Designing a minibinder against a DUF424 family protein

The target was a DUF424 family protein from a Candidatus Bathyarchaeota archaeon.

Target sequence: MSEELVYVKVFRYGKDVLVAVCDADLLGKTLKDGDLEVYIDEKFFKGSLVTIEKALSILETATVANLFGDKIVNEAKKRGLIHANAIIRISGVSHAQFIEL

Starting binder sequence: QRSLAEALKSGIPAVRIVVKNLTMEELLKIQKKAAREAKKKYPDKDLIVLIIPGYDENGRLYAKIPAPVDLAEALQ

Modelled complex:
């Protein structure tokens, strides 16, 4: 139940809508994978805490998206928002980006 | 499952870029430019240019970008 919630933050500039999403338990964590270190920054990712279904609806409006977490990434893939080959793993955590050019 | 570092090492030399003091406009431009340059320079690769945004202690936007060397030159 609680694992179905994600943080969503929306940044708007001109025609662009950047949507940052992370699974709720990832916020503020540092993911380390070899020499790669990824901090899931609260100021960038901590927006509204919403259901995955709400997050997917918001992502449909995005021109740029940055996703962290197995829950949101898998559901975004199922919804057709990201391709499977655009998903990478960082310290066992799914990450995806999409960018409309 | 594969880390970004492992994907980059599979055939593409890479460096780490930190771009500081960004506006949101500049972040968006970097992300779009990275996507265009990656497609242009590596059309046969399923390459994701990882762009990790965040805010520093002064509230200024930054991006950390592990990128192939020639992409890094194009982004700077």
């Amino acid at each position: 139940m609680s694992e179905e919630l994600v943080y969503v933050k929306v940044f708007r500039y001109g025609k662009d809508v950047l949507v940052a999403v992370c699974d709720a338990d990832l916020l503020g964590k540092t993911l380390k994978d070899g020499d790669l270190e990824v901090y899931i920054d609260e100021k960038f990712f901590k927006g509204s805490l919403v259901t995955i279904e709400k997050a997917l609806s918001i992502l449909e409006t995005a021109t740029v998206a940055n996703l962290f977490g197995d829950k949101i990434v898998n559901e975004a893939k199922k919804r057709g928002l990201i391709h499977a080959n655009a998903i990478i793993r960082i310290s066992g955590v799914s990450h995806a980006q999409f960018i409309e050019l | 499952q594969r880390s970004l570092a492992e994907a980059l090492k599979s055939g593409i030399p890479a460096v780490r870029i930190v771009v500081k003091n960004l506006t949101m406009e500049e972040l968006l431009k970097i992300q779009k430019k990275a996507a265009r340059e990656a497609k242009k320079k590596y059309p046969d690769k399923d390459l994701i240019v990882l762009i990790i945004p965040g805010y520093d202690e002064n509230g200024r936007l930054y991006a950390k970008i592990p990128a192939p060397v020639d992409l890094a030159e194009a982004l700077q």

All structures and binding outcomes described here were computational predictions, and none was measured.

The first mutant, A7Q + D70E, was predicted to bind more tightly than the starting design and became the current lead. Neither original residue had a lasting contact with the target. The longer Q7, in a binder loop, just reached the target's I88, while E70, in the second helix, stayed clear. So small a change in contacts did little to explain the gain.

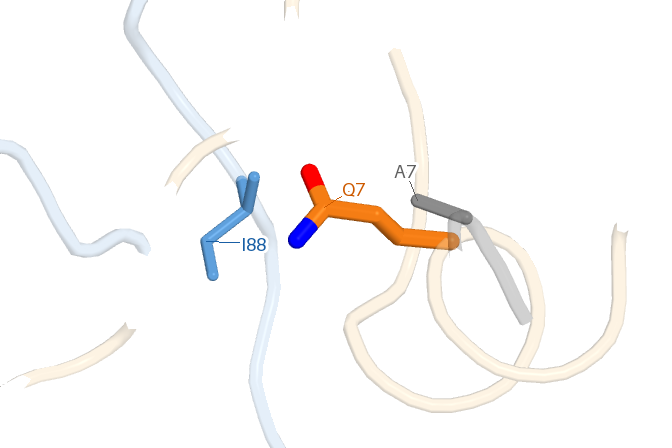
A7Q is shown near the target's I88, with the old side chain in gray, the new one in orange and target residues in blue. Each close-up shows one of several predicted models, with close polar atoms joined by dashes; only those that persist from model to model count as bonds in the text.

R16E + L27F + I51Q + D56L was predicted to bind far more weakly and was dropped. The binder shifted, and in its first helix F27 lost leucine's contact with the target's F44. That helix also let go of the target's F11 and its hydrogen bond to Y13. On the binder's second strand, Q51 kept a backbone hydrogen bond to the target's N66, and L56 gained one to D41. The displaced helix may have outweighed that gain, but no single mutation could be blamed.

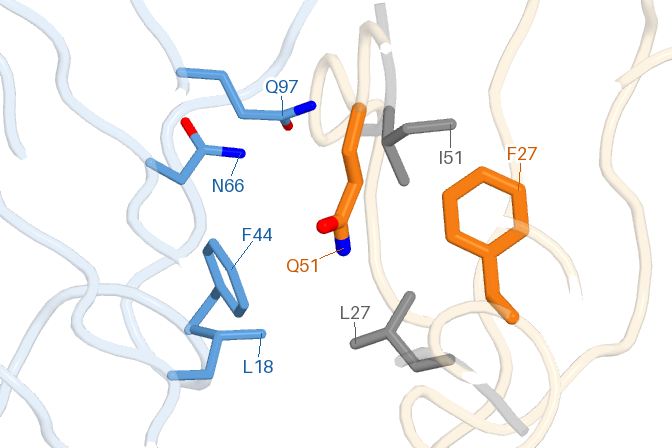
I51Q and L27F are shown with the target's L18, F44, N66 and Q97.

With M24V + L28A + K32E, the modelled interaction got much weaker, and the lead stood. The binder could not be placed reliably. All three positions lay on its first helix, where M24 had rested against the target's F11, L28 against Y13, D16, L18 and V64, and K32 had formed a salt bridge with D16. Smaller side chains probably left this patch uncovered, while glutamate would repel the aspartate.

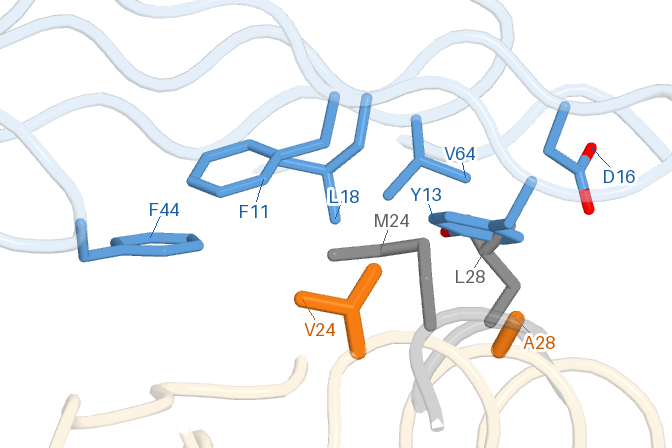
L28A and M24V are shown with the target's F11, Y13, D16, L18, F44 and V64.

E25D + Y55E was predicted to diminish binding sharply and was discarded. Again, no trustworthy arrangement emerged. The binder's E25 had hydrogen-bonded to the target's Y13, which a shorter aspartate might not reach. Its Y55, on the second strand, had lain against the target's K43 and F44, and glutamate would put a charge beside that aromatic ring and the acidic D41. Either change could have been responsible.

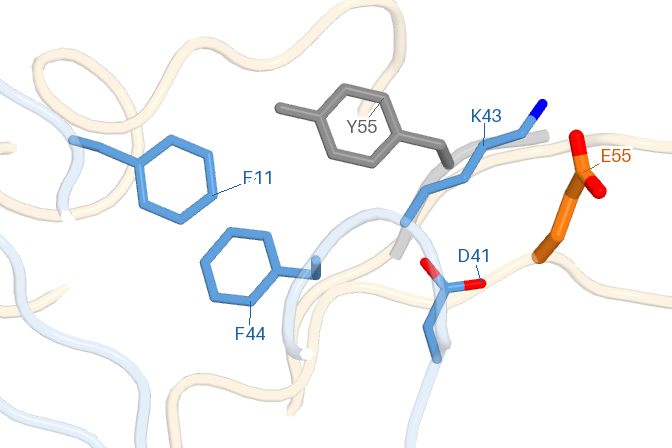
Y55E, overlaid on the earlier design's pose, is shown with the target's F11, D41, K43 and F44.

L4Y + E25Q left predicted binding about the same, so it was not kept. In the binder's N-terminal loop, Y4 retained leucine's contacts with the target's L36, I88 and the backbone of R89, but lost I90. Q25 preserved the hydrogen bond to the target's Y13. Glutamine matches glutamate in length, which suggested that this contact did not need a negative charge.

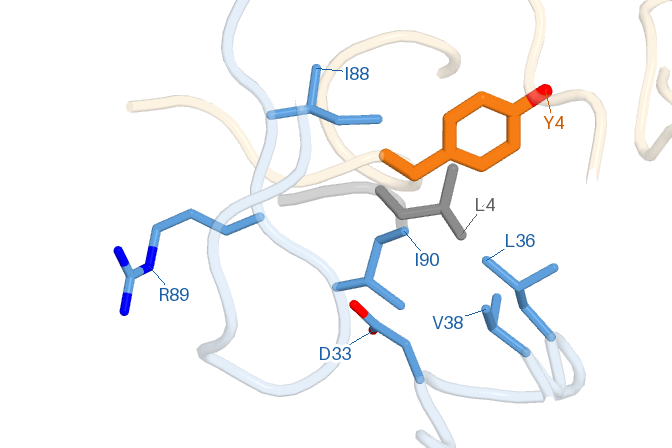
L4Y is shown with the target's D33, L36, V38, I88, R89 and I90.

The K32E + D46A + P53A mutant was predicted to bind far worse, and the lead was unchanged. Its position on the target was too uncertain to read contacts from. The mutations removed the lysine paired with the target's D16, a loop aspartate hydrogen-bonded to N85, and a strand proline touching F44. Both mutants containing K32E had fared badly, consistent with charge repulsion, although neither tested it alone.

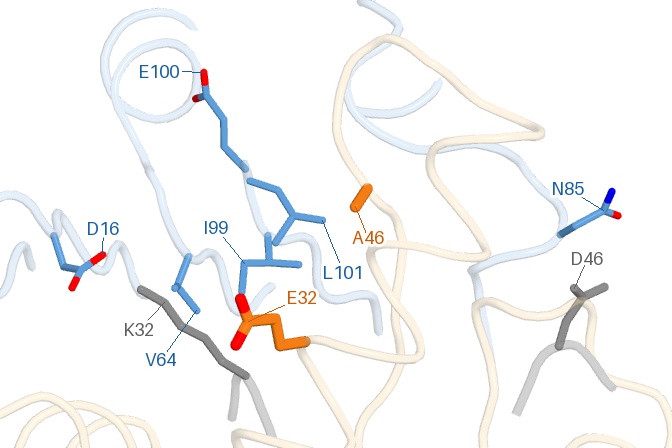
K32E and D46A are shown with the target's D16, V64, N85, I99, E100 and L101.

L4V + R16E + D46E + V49I was predicted to boost binding and became the current lead. V4 still touched the target's L36 and I90 but gave up I88 and R89. E16 lost arginine's faint contact with the target's D35, E46 stayed against N85 without the hydrogen bond, and I49 only grazed Q97 and I99. These were mostly losses, so the contacts did not explain the improvement. R16E, at least, was tolerable in this company.

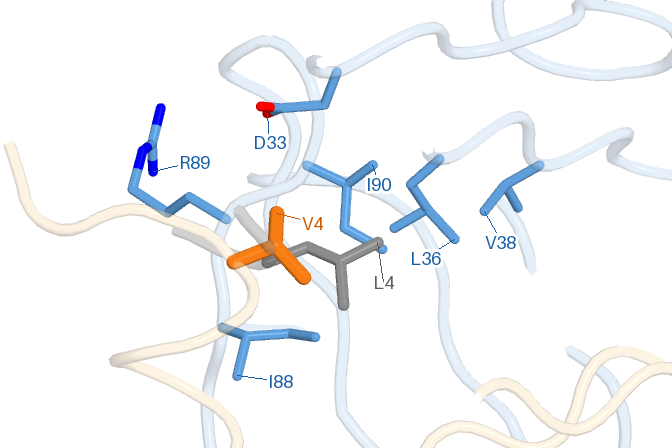
L4V is shown with the target's D33, L36, V38, I88, R89 and I90.

For L27F + L28I + A35I + Y62R, the modelled interaction was essentially unchanged, and the lead stayed. On the binder's first helix, F27 reached the target's L18 as well as F44, whereas I28 lost Y13 and V64, and I35 kept I99 but lost L101. R62 gave up tyrosine's marginal contacts. Gains and losses may have balanced, suggesting that this helix face accepted some exchange among hydrophobic residues.

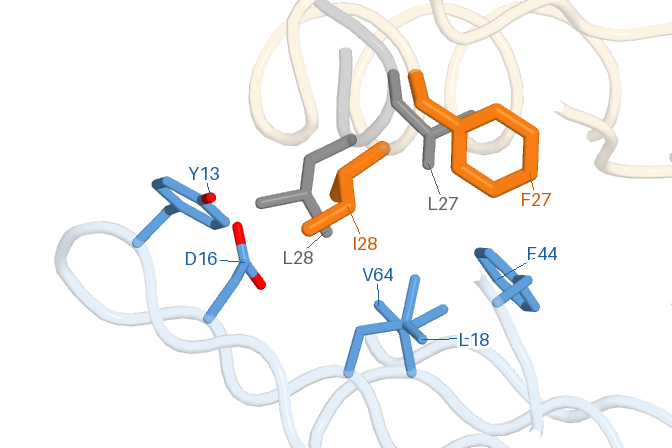
L28I and L27F are shown with the target's Y13, D16, L18, F44 and V64.

P66I was predicted to bind better and was carried forward. As a lone mutation, it could take the credit. Both residues, on the binder's third strand, touched the target's L36, but new contacts appeared elsewhere: binder L8 with target I88, Q31 with I99, and I52 with F68. Isoleucine favors strands and restores the backbone NH that proline lacks, so it may have helped the binder settle against the target.

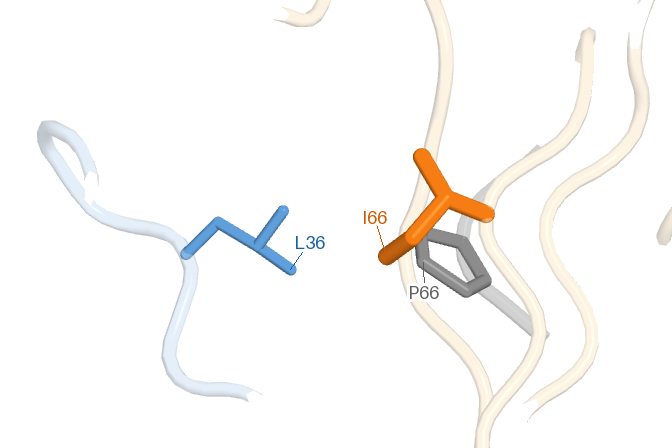
P66I is shown beside the target's L36.

P53Y + Y55V was predicted to bind more weakly and was set aside. Both second-strand positions still touched the target's F44, and V55 kept the contact with K43 and the backbone hydrogen bond to D41. However, binder L27 lost target F44, A35 lost I99, and R36 lost L101, despite some new contacts elsewhere. Redistributing bulk around the target's F44 may have unsettled the binder's first helix.

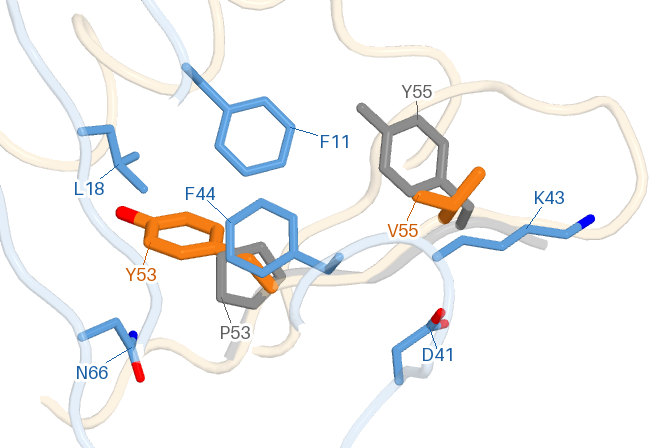
Y55V and P53Y are shown with the target's F11, L18, D41, K43, F44 and N66.

Q31A + L47N made no clear difference to predicted binding and was not adopted. A31 still touched the target's I99, so a long side chain seemed unnecessary there. In a binder loop, N47 hydrogen-bonded to the backbone of the target's A86, where leucine had made no lasting contact. Meanwhile, binder I48 lost the target's A86 and I88, and E46 lost the hydrogen bond it made to N85 in the current lead. The loop had apparently traded contacts.

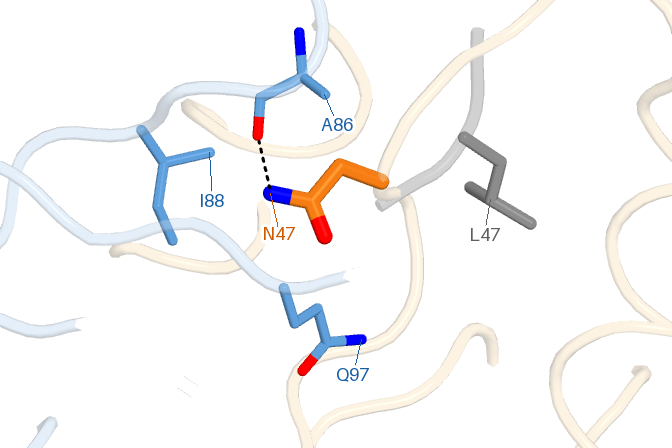
L47N, with the old binder overlaid on the new pose, is shown with the target's A86, I88 and Q97.

The modelled interaction got weaker with V4Y + I51S + K64H, so the lead remained. Y4 exchanged the target's D33 and I90 for I88. The backbone hydrogen bond from binder position 51 moved from the target's N66 to Q97, and H64 touched V38 but lost lysine's hydrogen bond to the backbone of E37. Since Y4 had been tolerated earlier, the strand mutations were likelier causes, with serine perhaps supporting the strand less well than isoleucine.

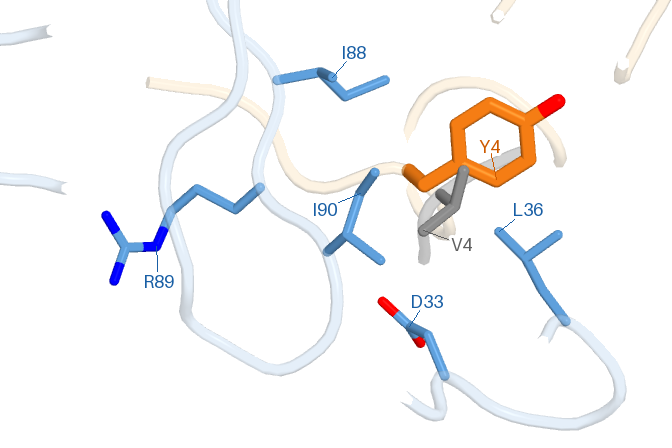
V4Y is shown with the target's D33, L36, I88, R89 and I90.

K9R + R36N + L50I + K64Q was predicted to bind about as well as the current lead and was not kept. R9 and Q64 preserved hydrogen bonds to the backbone of the target's N85 and E37, respectively, and N36 still touched L101. I50 moved from the target's I90 to I88. Glutamine, like lysine, can donate a hydrogen bond, so binder position 64 seemed not to need a charge.

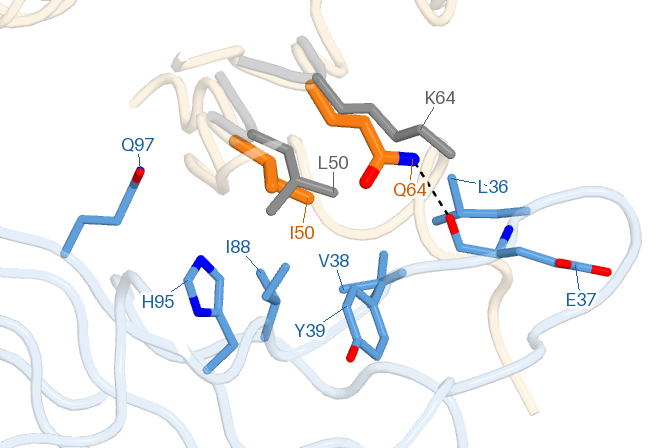
L50I and K64Q are shown with the target's L36, E37, V38, Y39, I88, H95 and Q97.

With I17V + L47N, predicted binding held steady, and the lead stood. Position 17, on the binder's first strand, stayed off the target. N47 hydrogen-bonded to the backbone of the target's N85 and touched A86 and I88. However, binder E46 lost its hydrogen bond to that same N85, and V4 lost the target's D33 and I90, perhaps cancelling the gain.

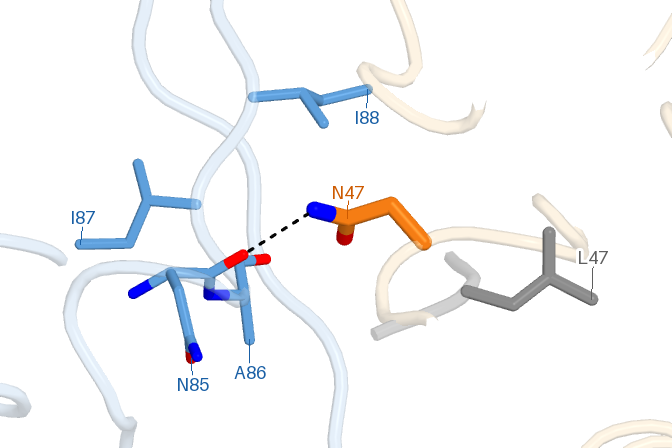
L47N, with the old binder overlaid on the new pose, is shown with the target's N85, A86, I87 and I88.

K41R + L47N neither boosted nor diminished predicted binding appreciably and was dropped. Position 41, on the binder's first helix, did not engage the target. N47 now hydrogen-bonded to the backbone of both N85 and A86 on the target, but again at the expense of contacts from binder E46 and I48. A new hydrogen bond need not help when it displaces existing interactions.

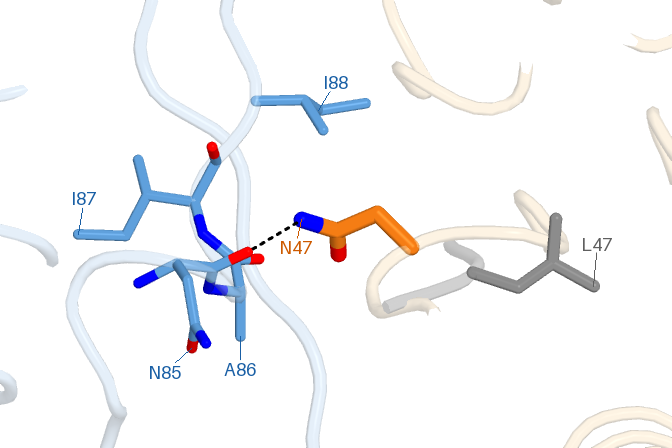
L47N is shown against the target's N85, A86, I87 and I88, with the old binder overlaid on the new pose.

The K39N + E46F + G59F mutant was predicted to bind much like the current lead, which was retained. N39 merely brushed the target's L101, F46 replaced the hydrogen bond to N85 with a glancing contact, and F59, on the binder's third strand, leaned on K43. These polar target residues probably offered little hydrophobic surface for the added rings to bury.

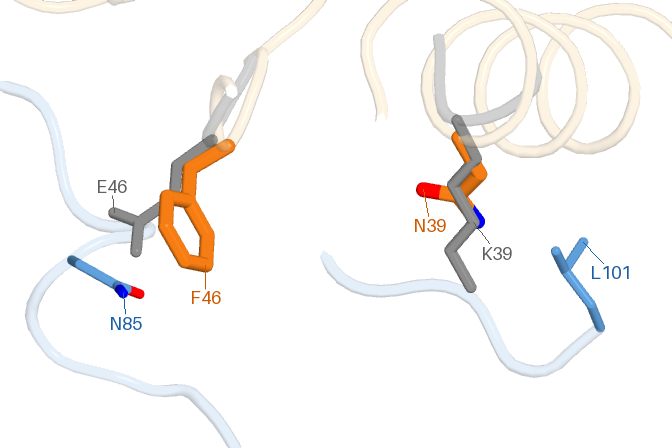
E46F and K39N are shown with the target's N85 and L101.

A5R + K9G + L47N was predicted to bind more tightly and became the current lead. Where alanine had made no lasting contact, R5 formed a salt bridge with the target's D35 and lay against L36, while neighboring V4 gained a backbone hydrogen bond to D33. G9 gave up lysine's hydrogen bond to the backbone of the target's N85, and N47 bonded to the backbone of N85 and A86. Earlier L47N mutants had all been neutral, making A5R a plausible source of the gain, although it was never separated from K9G.

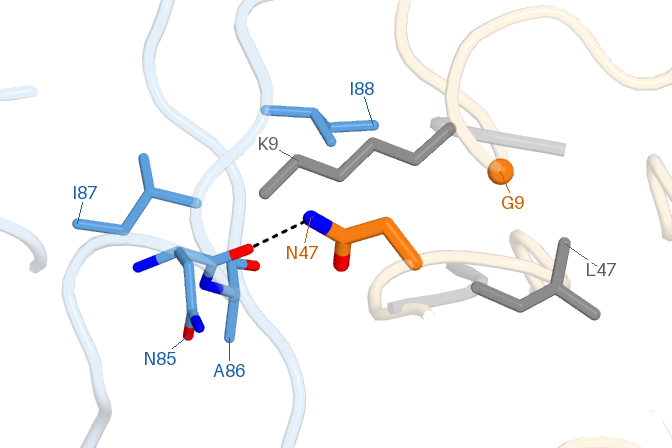
L47N and K9G, with the old binder overlaid on the new pose, are shown with the target's N85, A86, I87 and I88.

That mutant was the best design overall, carrying L4V + A5R + A7Q + K9G + R16E + D46E + L47N + V49I + P66I + D70E. It was predicted to bind far better than the starting design, with a confidently modelled interface.

Final binder sequence: QRSVREQLGSGIPAVEIVVKNLTMEELLKIQKKAAREAKKKYPDKENIILIIPGYDENGRLYAKIIAPVELAEALQ

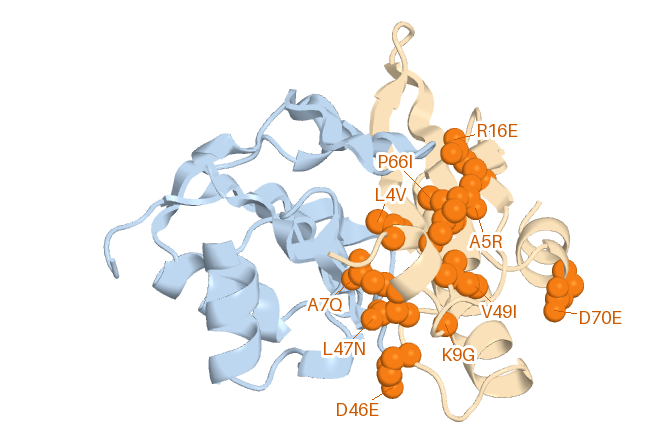
The final complex is shown with the target in pale blue, the binder in pale orange and side chains that differ from the start as orange spheres.

The predictions favored a binder whose first helix covered the target's F11, L18, F44 and V64 with sizeable hydrophobic side chains at positions 24, 27 and 28. Alongside these, they favored glutamate or glutamine at 25 for the target's Y13, and lysine at 32 for D16. On the binder's strands, they favored P53 and Y55 against the target's F44, isoleucine at 51 with its backbone bonded to N66, a donor such as lysine or glutamine at 64 for the backbone of E37, and isoleucine at 66 beside L36. In the binder's loops, the best model placed a hydrophobic residue at 4 against the target's L36 and I90, arginine at 5 by D35, glutamine at 7 by I88 and R89, and asparagine at 47 by N85 and A86.

The predictions disfavored combinations that shrank the helix's hydrophobic side chains, put an acid at 32, made 51 polar, or replaced P53 or Y55. Because only P66I was tested alone, the other preferences remained inferences from groups of mutations.